An aspartate in one of the target's helices sits where charged and oily chemistry meet, with an arginine and a phenylalanine from our starting nanobody both pressed close to it. The target is an acyl-CoA dehydrogenase N-terminal domain protein from Mycobacteriaceae. Every structure and binding change here comes from computation, and none has been observed in an experiment.

Target sequence: MDRFELRRLDYSLTEDHTALQNAYRQFFKAHCPIETVRAAEPSGFDKNLWERLCAMGATTMAVPESWGGDGATLVDLTLVAEEIGRSLAPVPWIDHVCAARLLARLGAVEADVVSGKQLAALDVQVESGTGARLIPSGSIADQIVVRDRESVVQLTFATRPAKVDNIGRLPMAWVDPAAADTRTVLADGRMGRGITDARLTSGGC

Starting nanobody: QVQLVETGGGLVQPGGSLRLSCTASGFASGSSVKTWYRQAPGKQRELVAVIVGEESIPNYTDSVRGRFTISRDNTKNMVYLQMNSLKPEDTAVYYCNVRFSDSWGQGTQVTVSS

Predicted complex (target, then binder):
């Protein structure tokens, strides 16, 4: 590697990274003005903005190609996350992407989750615990992935849990696994622990 | 398996126009980023144009801005590059791609010569 290549690596976003960043920056400038952010404060979620963001492929890009995604790198995902933050966009993209990637690793990701037509949320905190837990996207998620003792389970609710007040204006809710209408075990015992531990060490989310 | 087929290249005089087409198949419609690249003889492949979604403003390398237009038709999984005011410097093999894919088509030759 010559001196020019070493210096370039020291400062590098490639032209491809910059093009991606500019596309999302322009998207949020056009579709997420401050009025949109303010209008979304009561619920913490703007469904129309979310649908437009998904039509950009923002959720699909985060999922491995083997599951119908684009297999974007963590650098690519970080660039999109930065533009979401810059615009204060009231969309649960980070939470959804983390859930979708965990579901993909567990072999349980659905096409509607990849596309963002169904919202996923997750809480796979440190093991143990069977009670209600506070989940950042809990009032809007269609499916919620939690750790329940030694298992990782997928929950659905016929009536979504009610949003709780919070400083961040997030669509947070208390989610009680015992109150779920459906409960599906995605991983059990050592498999469940190993997968959640690997997520923390892999840097996925 | 993603398969990419580029068409629409040819020989054209300076100042002329061409419209390139790209079909992607073997793919659920999930890619968020469609691109055109080009490679001139003896040079590395370079980015020409990017379109991320139907509602995004496309991005272009400076040398083609104002002359080339990228567009997409997601129902047909097609990507287009309208090239106007062509210059000899635009002579290259043109490739479409999905930004994150390792698959490449054979490309389509564009030659701008008097």
């Amino acid at each position: 590697m010559d001196r020019f290549e070493l210096r370039r690596l020291d400062y590098s976003l490639t032209e491809d990274h910059t093009a991606l960043q500019n596309a999302y920056r322009q998207f949020f400038k056009a579709h997420c003005p401050i009025e949109t952010v303010r209008a979304a404060e009561p619920s913490g979620f703007d469904k129309n903005l979310w649908e437009r963001l998904c039509a950009m492929g923002a959720t699909t890009m985060a999922v491995p190609e083997s599951w119908g995604g684009d297999g974007a790198t963590l650098v690519d995902l970080t660039l999109v996350a930065e533009e979401i933050g810059r615009s204060l966009a009231p969309v649960p993209w980070i939470d959804h992407v983390c859930a979708a990637r965990l579901l993909a690793r567990l072999g349980a990701v659905e096409a509607d989750v990849v596309s963002g037509k169904q919202l996923a949320a997750l809480d796979v905190q440190v093991e143990s615990g069977t009670g209600a837990r506070l989940i950042p996207s809990g009032s809007i998620a269609d499916q919620i992935v939690v750790r329940d003792r030694e298992s990782v389970v997928q929950l659905t609710f016929a009536t979504r849990p009610a949003k709780v007040d919070n400083i961040g204006r997030l669509p947070m809710a208390w989610v009680d696994p015992a109150a779920a209408d459906t409960r599906t075990v995605l991983a059990d015992g050592r498999m469940g622990r190993g997968i959640t531990d690997a997520r923390l060490t892999s840097g996925g989310c | 398996q993603v398969q990419l087929v580029e068409t629409g290249g040819g020989l054209v005089q300076p100042g002329g126009s061409l419209r390139l087409s790209c079909t992607a198949s073997g793919f659920a419609s999930g890619s968020s980023v469609k691109t055109w690249y080009r490679q001139a003889p003896g040079k590395q492949r370079e980015l020409v144009a990017v379109i991320v979604g139907e509602e995004s403003i496309p991005n272009y390398t400076d040398s083609v801005r104002g002359r080339f237009t990228i567009s997409r038709d997601n129902t047909k999984n097609m990507v287009y590059l309208q090239m106007n005011s062509l210059k000899p410097e635009d002579t290259a093999v043109y490739y479409c791609n999905v930004r994150f894919s390792d698959s490449w088509g054979q490309g389509t030759q564009v030659t701008v010569s008097s």

Numbering runs sequentially along each chain, without an antibody scheme. The aspartate is target D76, which forms a salt bridge with binder R99 and touches binder F100. Nearby, the nanobody's CDR2 and framework lie against the target's helices, and CDR1 reaches a loop at target D70.

Each trial mutates the template, meaning the best design so far. Mutated residues always belong to the binder, and the partners they touch belong to the target.

## Trial 1: F100N

F100, in CDR3, rests against M61, D70, A72 and D76. With F100N, the nanobody is predicted to grip the target worse. The mutant cannot be placed reliably, but a small polar amide probably covers this patch less well than a phenyl ring.

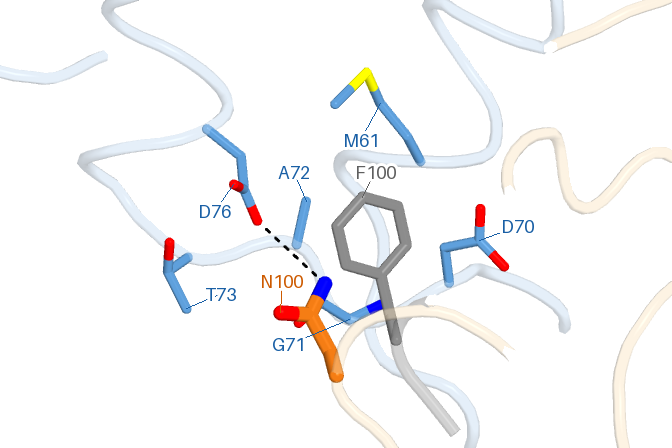
F100N near target M61, D70, A72 and D76, with the old side chain gray, the new one orange and target residues blue. In every panel, a dashed line is a polar contact in that particular model; the text goes by what most predictions agree on, which may be fewer bonds.

## Trial 2: G53S/I57V

In CDR2, G53 grazes A55 and M56, while I57 brushes Q26. If G53S/I57V is applied, predicted binding goes down. No trustworthy structure emerges, and either the added side chain at 53 or the shortened one at 57 could be responsible.

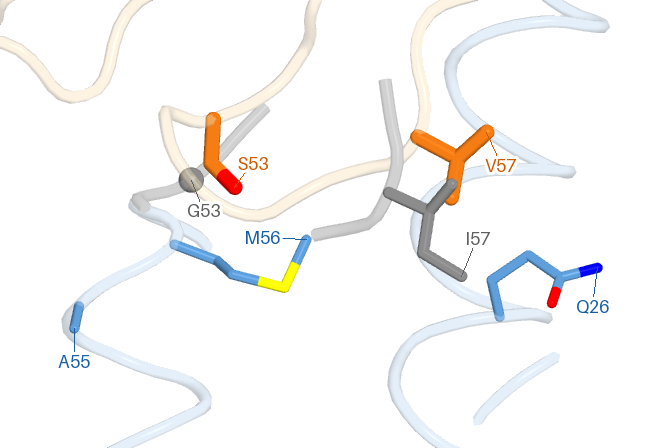
G53S/I57V beside target Q26, A55 and M56.

## Trial 3: E55S/F100N

F100N returns, joined by a mutation of CDR2's E55, which hydrogen-bonds to H31 and forms a salt bridge with R52. Against the template, E55S/F100N likely loses on binding by a wide margin. The pose is uncertain, but the drop exceeds that of F100N alone, suggesting that the glutamate contributes, perhaps through its charge pairing.

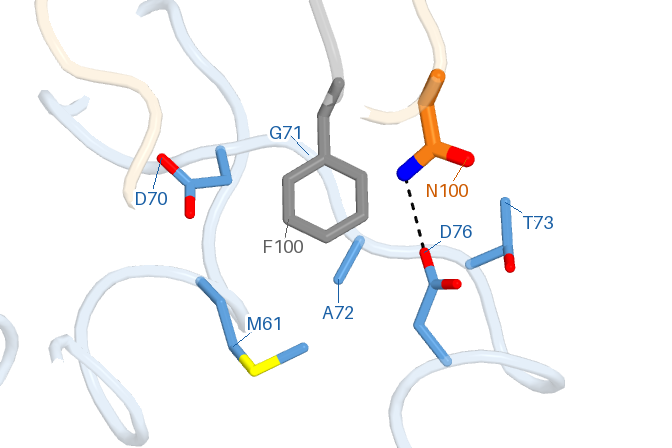
F100N with target M61, D70, A72 and D76.

## Trial 4: S31T/E54L

S31 in CDR1 skims T60 and D70, and E54 in CDR2 has no consistent partner. Placed in the template, S31T/E54L shifts predicted binding favorably, and both mutations are carried forward.

T31 now leans on A55 and G57. L54 also lies against A55, and their backbones share a hydrogen bond, although binder E55 loses its bond to target H31. Added nonpolar surface plausibly suits this alanine and glycine patch, but the credit belongs to the pair.

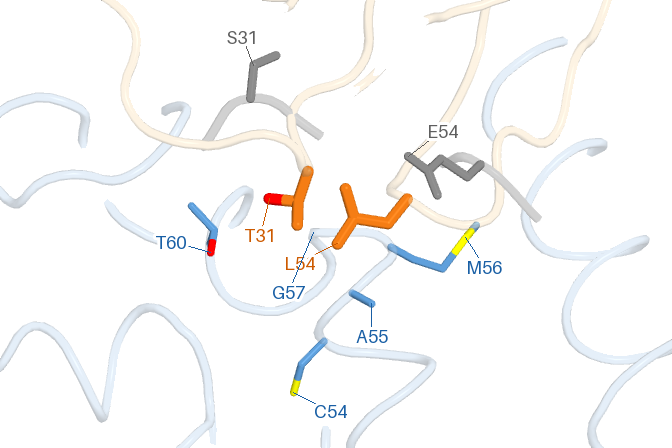
S31T/E54L near target A55, G57 and T60, with the old binder laid onto the new pose.

## Trial 5: F27Y/V50E

Binder F27, in CDR1, lightly touches D70, and V50, in CDR2, sits against A19. Here is what F27Y/V50E does: it sharply lowers predicted affinity. There is no dependable pose to inspect. A charge facing a nonpolar alanine could be costly, though the tyrosine may share the blame.

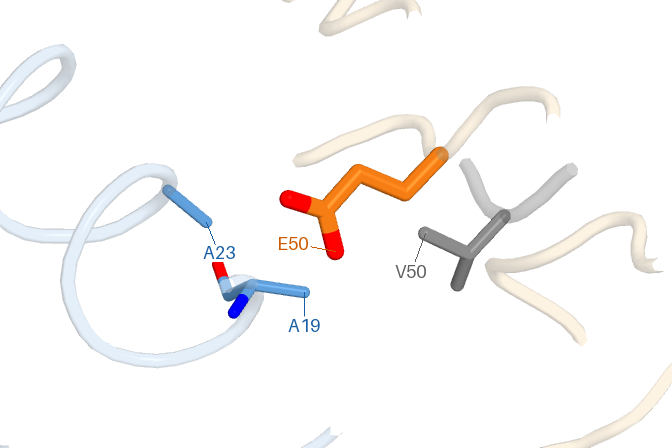
V50E beside target A19 and A23.

## Trial 6: F100H

In this template, F100 contacts D70, A72 and D76. With F100H, the modelled grip is far worse. Histidine keeps A72 and hydrogen-bonds to D76, but loses D70. A polar bond apparently cannot make up for a larger, oilier ring.

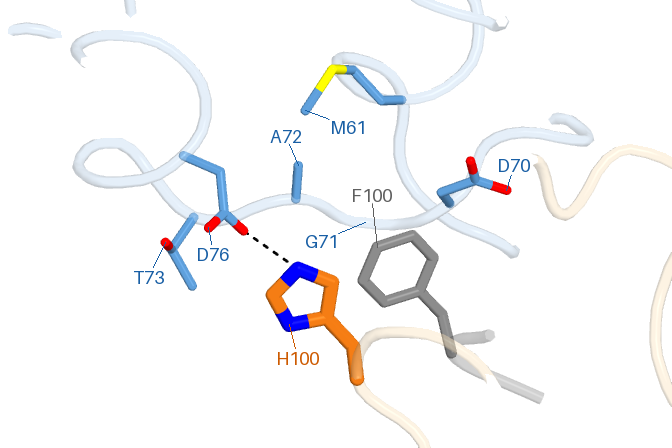
F100H among target D70, A72 and D76.

## Trial 7: F100M

Next, the ring touching D70, A72 and D76 gives way to a flexible nonpolar chain. If F100M is applied, binding is expected to fall steeply.

Methionine holds only D70. Binder T31 also leaves target A55 and G57, and binder R99 loses its hydrogen bond to the target's D16 backbone. Being hydrophobic seems insufficient here without phenylalanine's broad, flat shape.

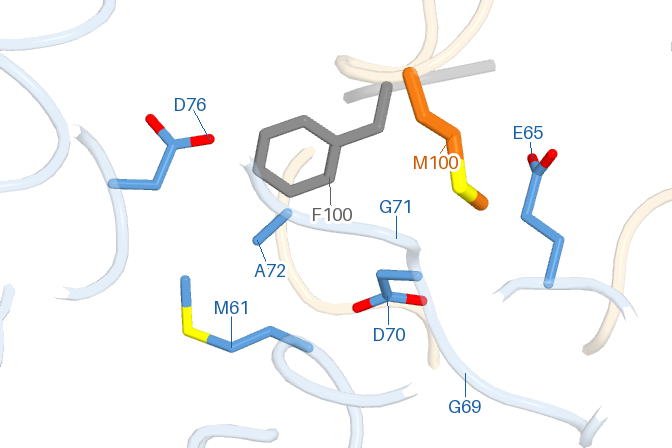
M100 from the F100M mutation, with target M61, D70, A72 and D76.

## Trial 8: V52L

V52, in CDR2, nestles among A23, Y24 and M56. Against the template, V52L likely loses heavily on binding.

Leucine reaches the same partners, but binder V50 parts from target A19, and binder L54 loses its backbone bond to target A55. The extra carbon may prop the loop away from a spot that valine already fills.

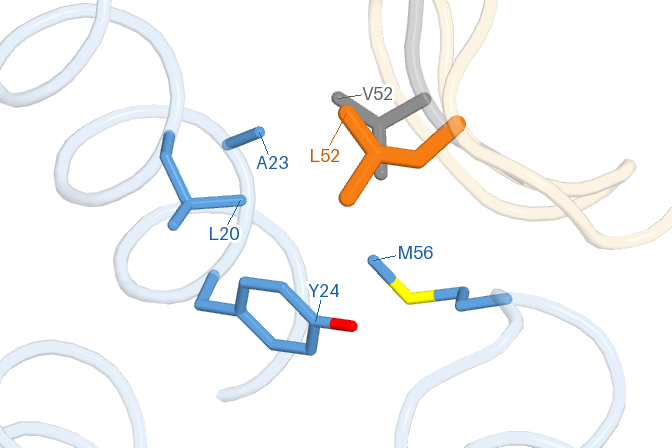
V52L among target A23, Y24 and M56.

## Trial 9: G53N

G53 makes only glancing contact with A55 and M56. Placed in the template, G53N shifts predicted binding very unfavorably. Its pose is unresolved, so the cause is a guess: there may be no room for a side chain, or the turn may need glycine's backbone freedom.

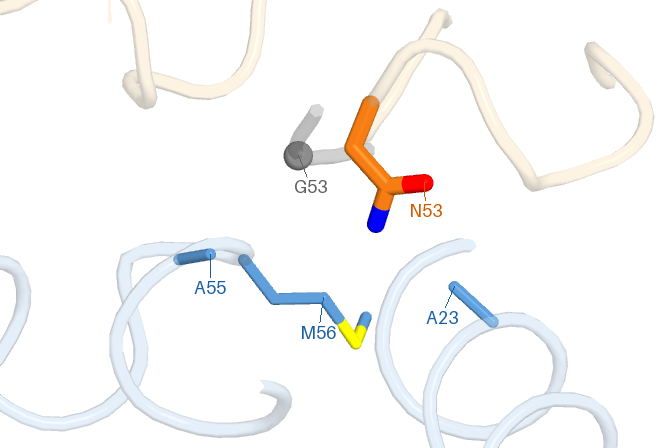
G53N near target A23, A55 and M56.

## Trial 10: K34R

K34, in CDR1, has no lasting contact with the target. K34R raises predicted affinity and joins the template. Arginine has no lasting target contact either, so the contacts do not explain the gain.

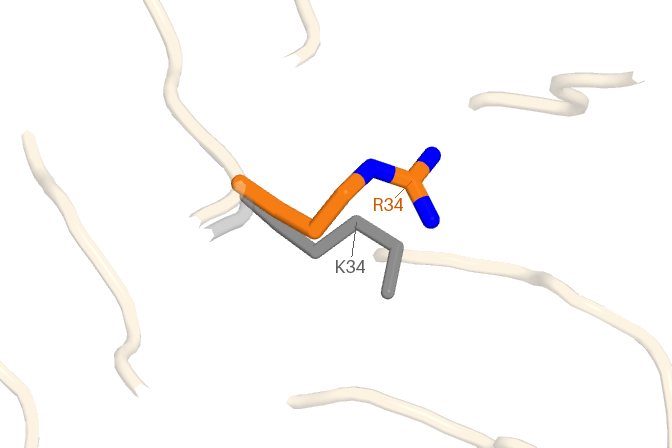
K34R, with no target residue close enough to be drawn.

## Trial 11: T31Q/F100R

T31 lies against A55 and G57, and F100 against M61, D70, A72 and D76. With T31Q/F100R, the nanobody is predicted to hold on far less well.

Q31 moves over to D70, while R100 hydrogen-bonds to H17 and forms a salt bridge with D76. These attractive-looking interactions probably fail to repay the lost packing, though the two mutations cannot be judged separately.

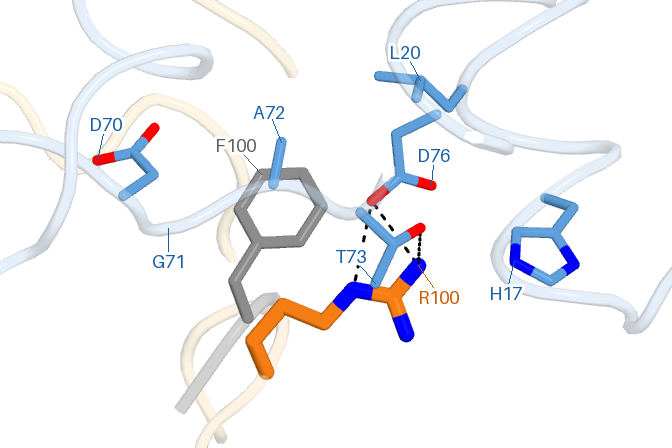
F100R near target H17, D70, A72 and D76.

## Trial 12: L54I

L54 touches A55 and bonds to its backbone. If L54I is applied, computed binding drops sharply.

Isoleucine keeps neither interaction. Binder I57 also loses target A23, F27 and M56, although binder S56 picks up M56. Isoleucine branches right beside the backbone, which may disturb the shape of CDR2.

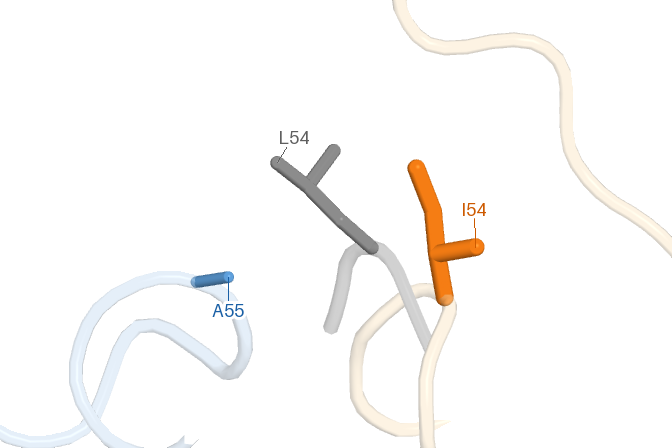
L54I beside target A55.

## Trial 13: V50I/P58A

In CDR2, V50 rests on A19 and P58 just reaches Q26. Against the template, V50I/P58A likely wins on binding, and both mutations are kept.

I50 extends to L20 while retaining A19. A58 still only brushes Q26, and binder N59 eases off target A19. Wider hydrophobic contact is a reasonable explanation, but removing the proline could matter too.

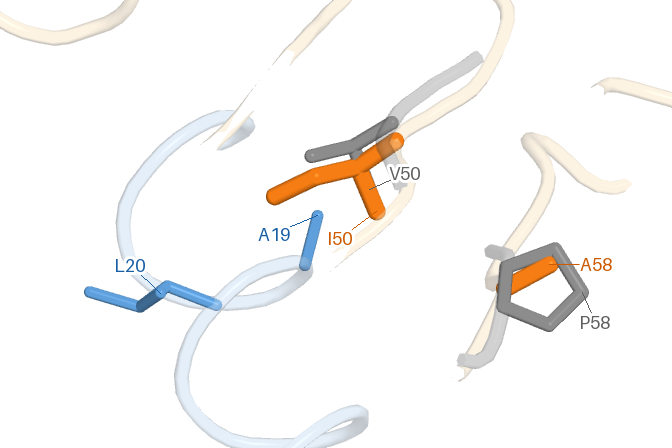
V50I/P58A, with target A19 and L20.

## Trial 14: L54K

L54 has its side chain against A55 and its backbone bonded to that residue. Placed in the template, L54K leaves predicted binding about where it was, so leucine stays.

Lysine preserves both interactions, presumably using its hydrocarbon stem as leucine's stand-in. Next door, binder E55 trades target H31 for target F27 and M56.

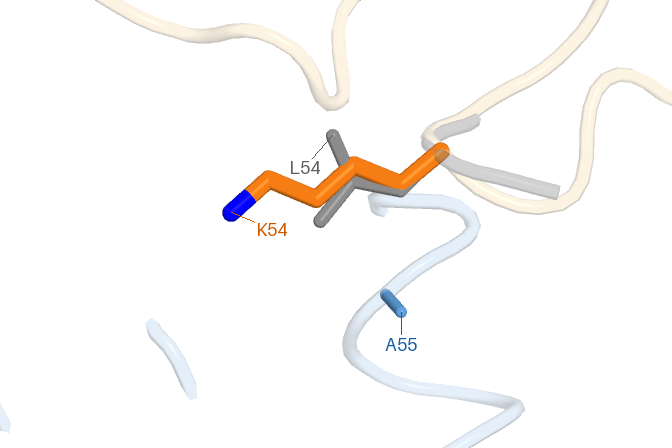
L54K beside target A55.

## Trial 15: I57P/N59F

I57 now spans A23, Q26, F27 and M56, while N59, also in CDR2, skims A19, N22 and Q26. I57P/N59F greatly lowers predicted affinity.

P57 retains only Q26, F59 settles on A19, and binder L54 loses its packing against target A55. Proline may be too short and rigid to cover this nonpolar patch, though the phenylalanine could also contribute.

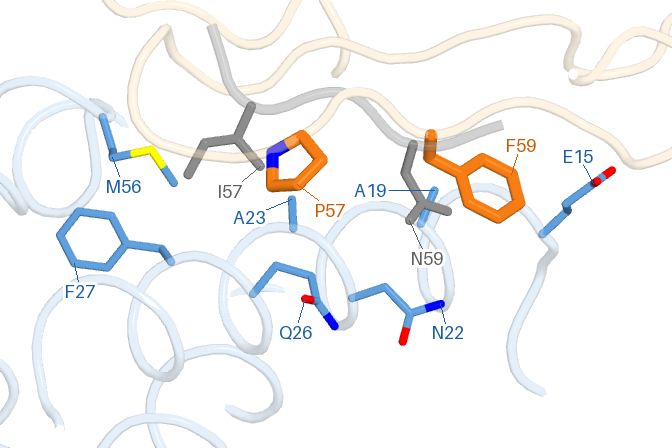
I57P/N59F with target A19, A23, Q26, F27 and M56.

## Trial 16: G30S

G30, in CDR1, makes no regular contact with the target. With G30S, the modelled grip is about the same, and the template is unchanged. Serine finds no partner either, which fits a position outside the interface.

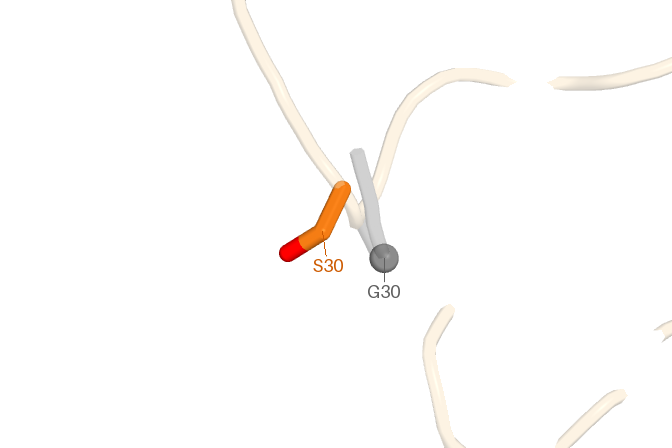
G30S, with no target residue near enough to show.

## Trial 17: G53Y/N59H

G53 grazes A55 and M56, and N59 grazes A19, N22 and Q26. If G53Y/N59H is applied, predicted binding goes far down.

The nanobody shifts position. Y53 still only grazes its partners, H59 meets A19, and binder T31 gains a hydrogen bond to target D70. Binder L54 loses its backbone bond to target A55, and binder F100 loses target G71. This fits the idea that position 53 needs glycine, though H59 may play a part.

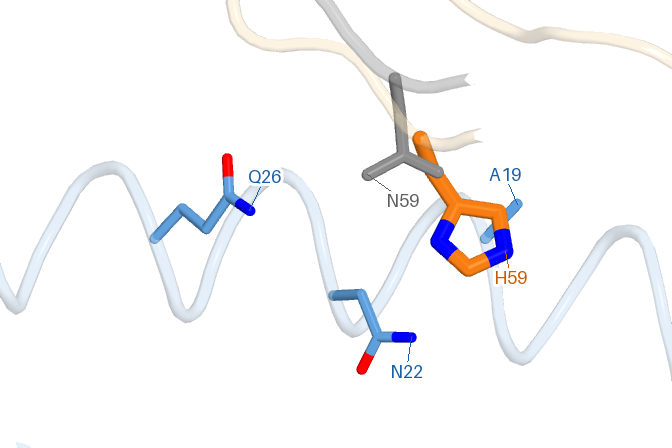
N59H near target A19, N22 and Q26.

## Trial 18: L54D

L54, which packs against A55 and bonds to its backbone, becomes a short acid. Against the template, L54D likely loses on binding.

The backbone bond survives, but the packing goes, and binder E55 loses target H31. Given the results for leucine, lysine and isoleucine, this position seems to prefer a hydrocarbon stretch that does not branch next to the backbone.

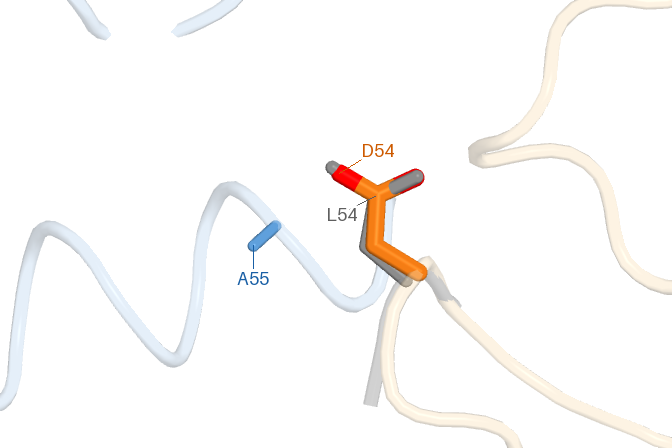
L54D beside target A55.

## What this target wants

The best design comes from trial 13 and carries S31T/K34R/V50I/E54L/P58A. It is predicted to bind far better than the starting nanobody, and its interface is modelled with confidence.

Final sequence: QVQLVETGGGLVQPGGSLRLSCTASGFASGTSVRTWYRQAPGKQRELVAIIVGLESIANYTDSVRGRFTISRDNTKNMVYLQMNSLKPEDTAVYYCNVRFSDSWGQGTQVTVSS

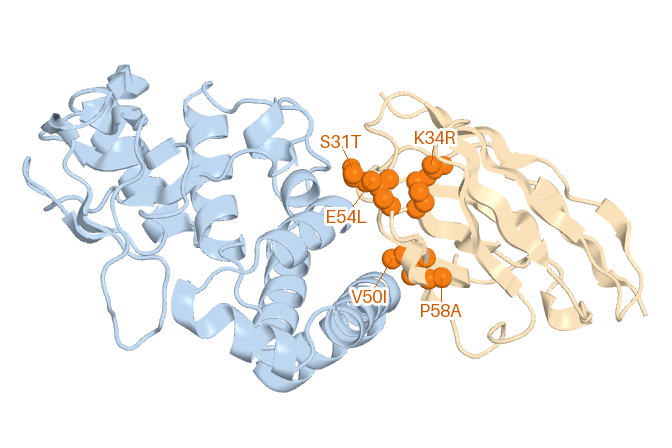
The whole final complex, with the target pale blue, the binder pale orange and side chains that differ from the start as orange spheres.

The predictions favor closely fitted nonpolar side chains. Binder F100 covers target L20, M61, D70, G71, A72 and D76, and no replacement tried matches it. Along the helices, binder I50 meets target A19 and L20, binder V52 fits against target A23 and M56, and binder I57 spans target A23, Q26, F27 and M56. Position 54 does best with leucine or lysine, which both touch target A55 and keep the backbone bond.

Around this core, the predictions favor keeping binder E55, which pairs with target R52. They also favor R34, for reasons the contacts leave open, while T31 and A58 are supported only as parts of pairs. Binder S32 bonds to target D70, binder Y37 and R99 to target D16, and R99 also pairs with target D76. Binder L47 touches target E15. These four binder residues are never mutated, so their importance is untested.

The predictions argue against a side chain at 53, extra bulk at 52, isoleucine or aspartate at 54 and, less certainly, a charge at 50 or proline at 57. They consistently disfavor trading the ring at 100 for a polar group, even one that gains a hydrogen bond or salt bridge.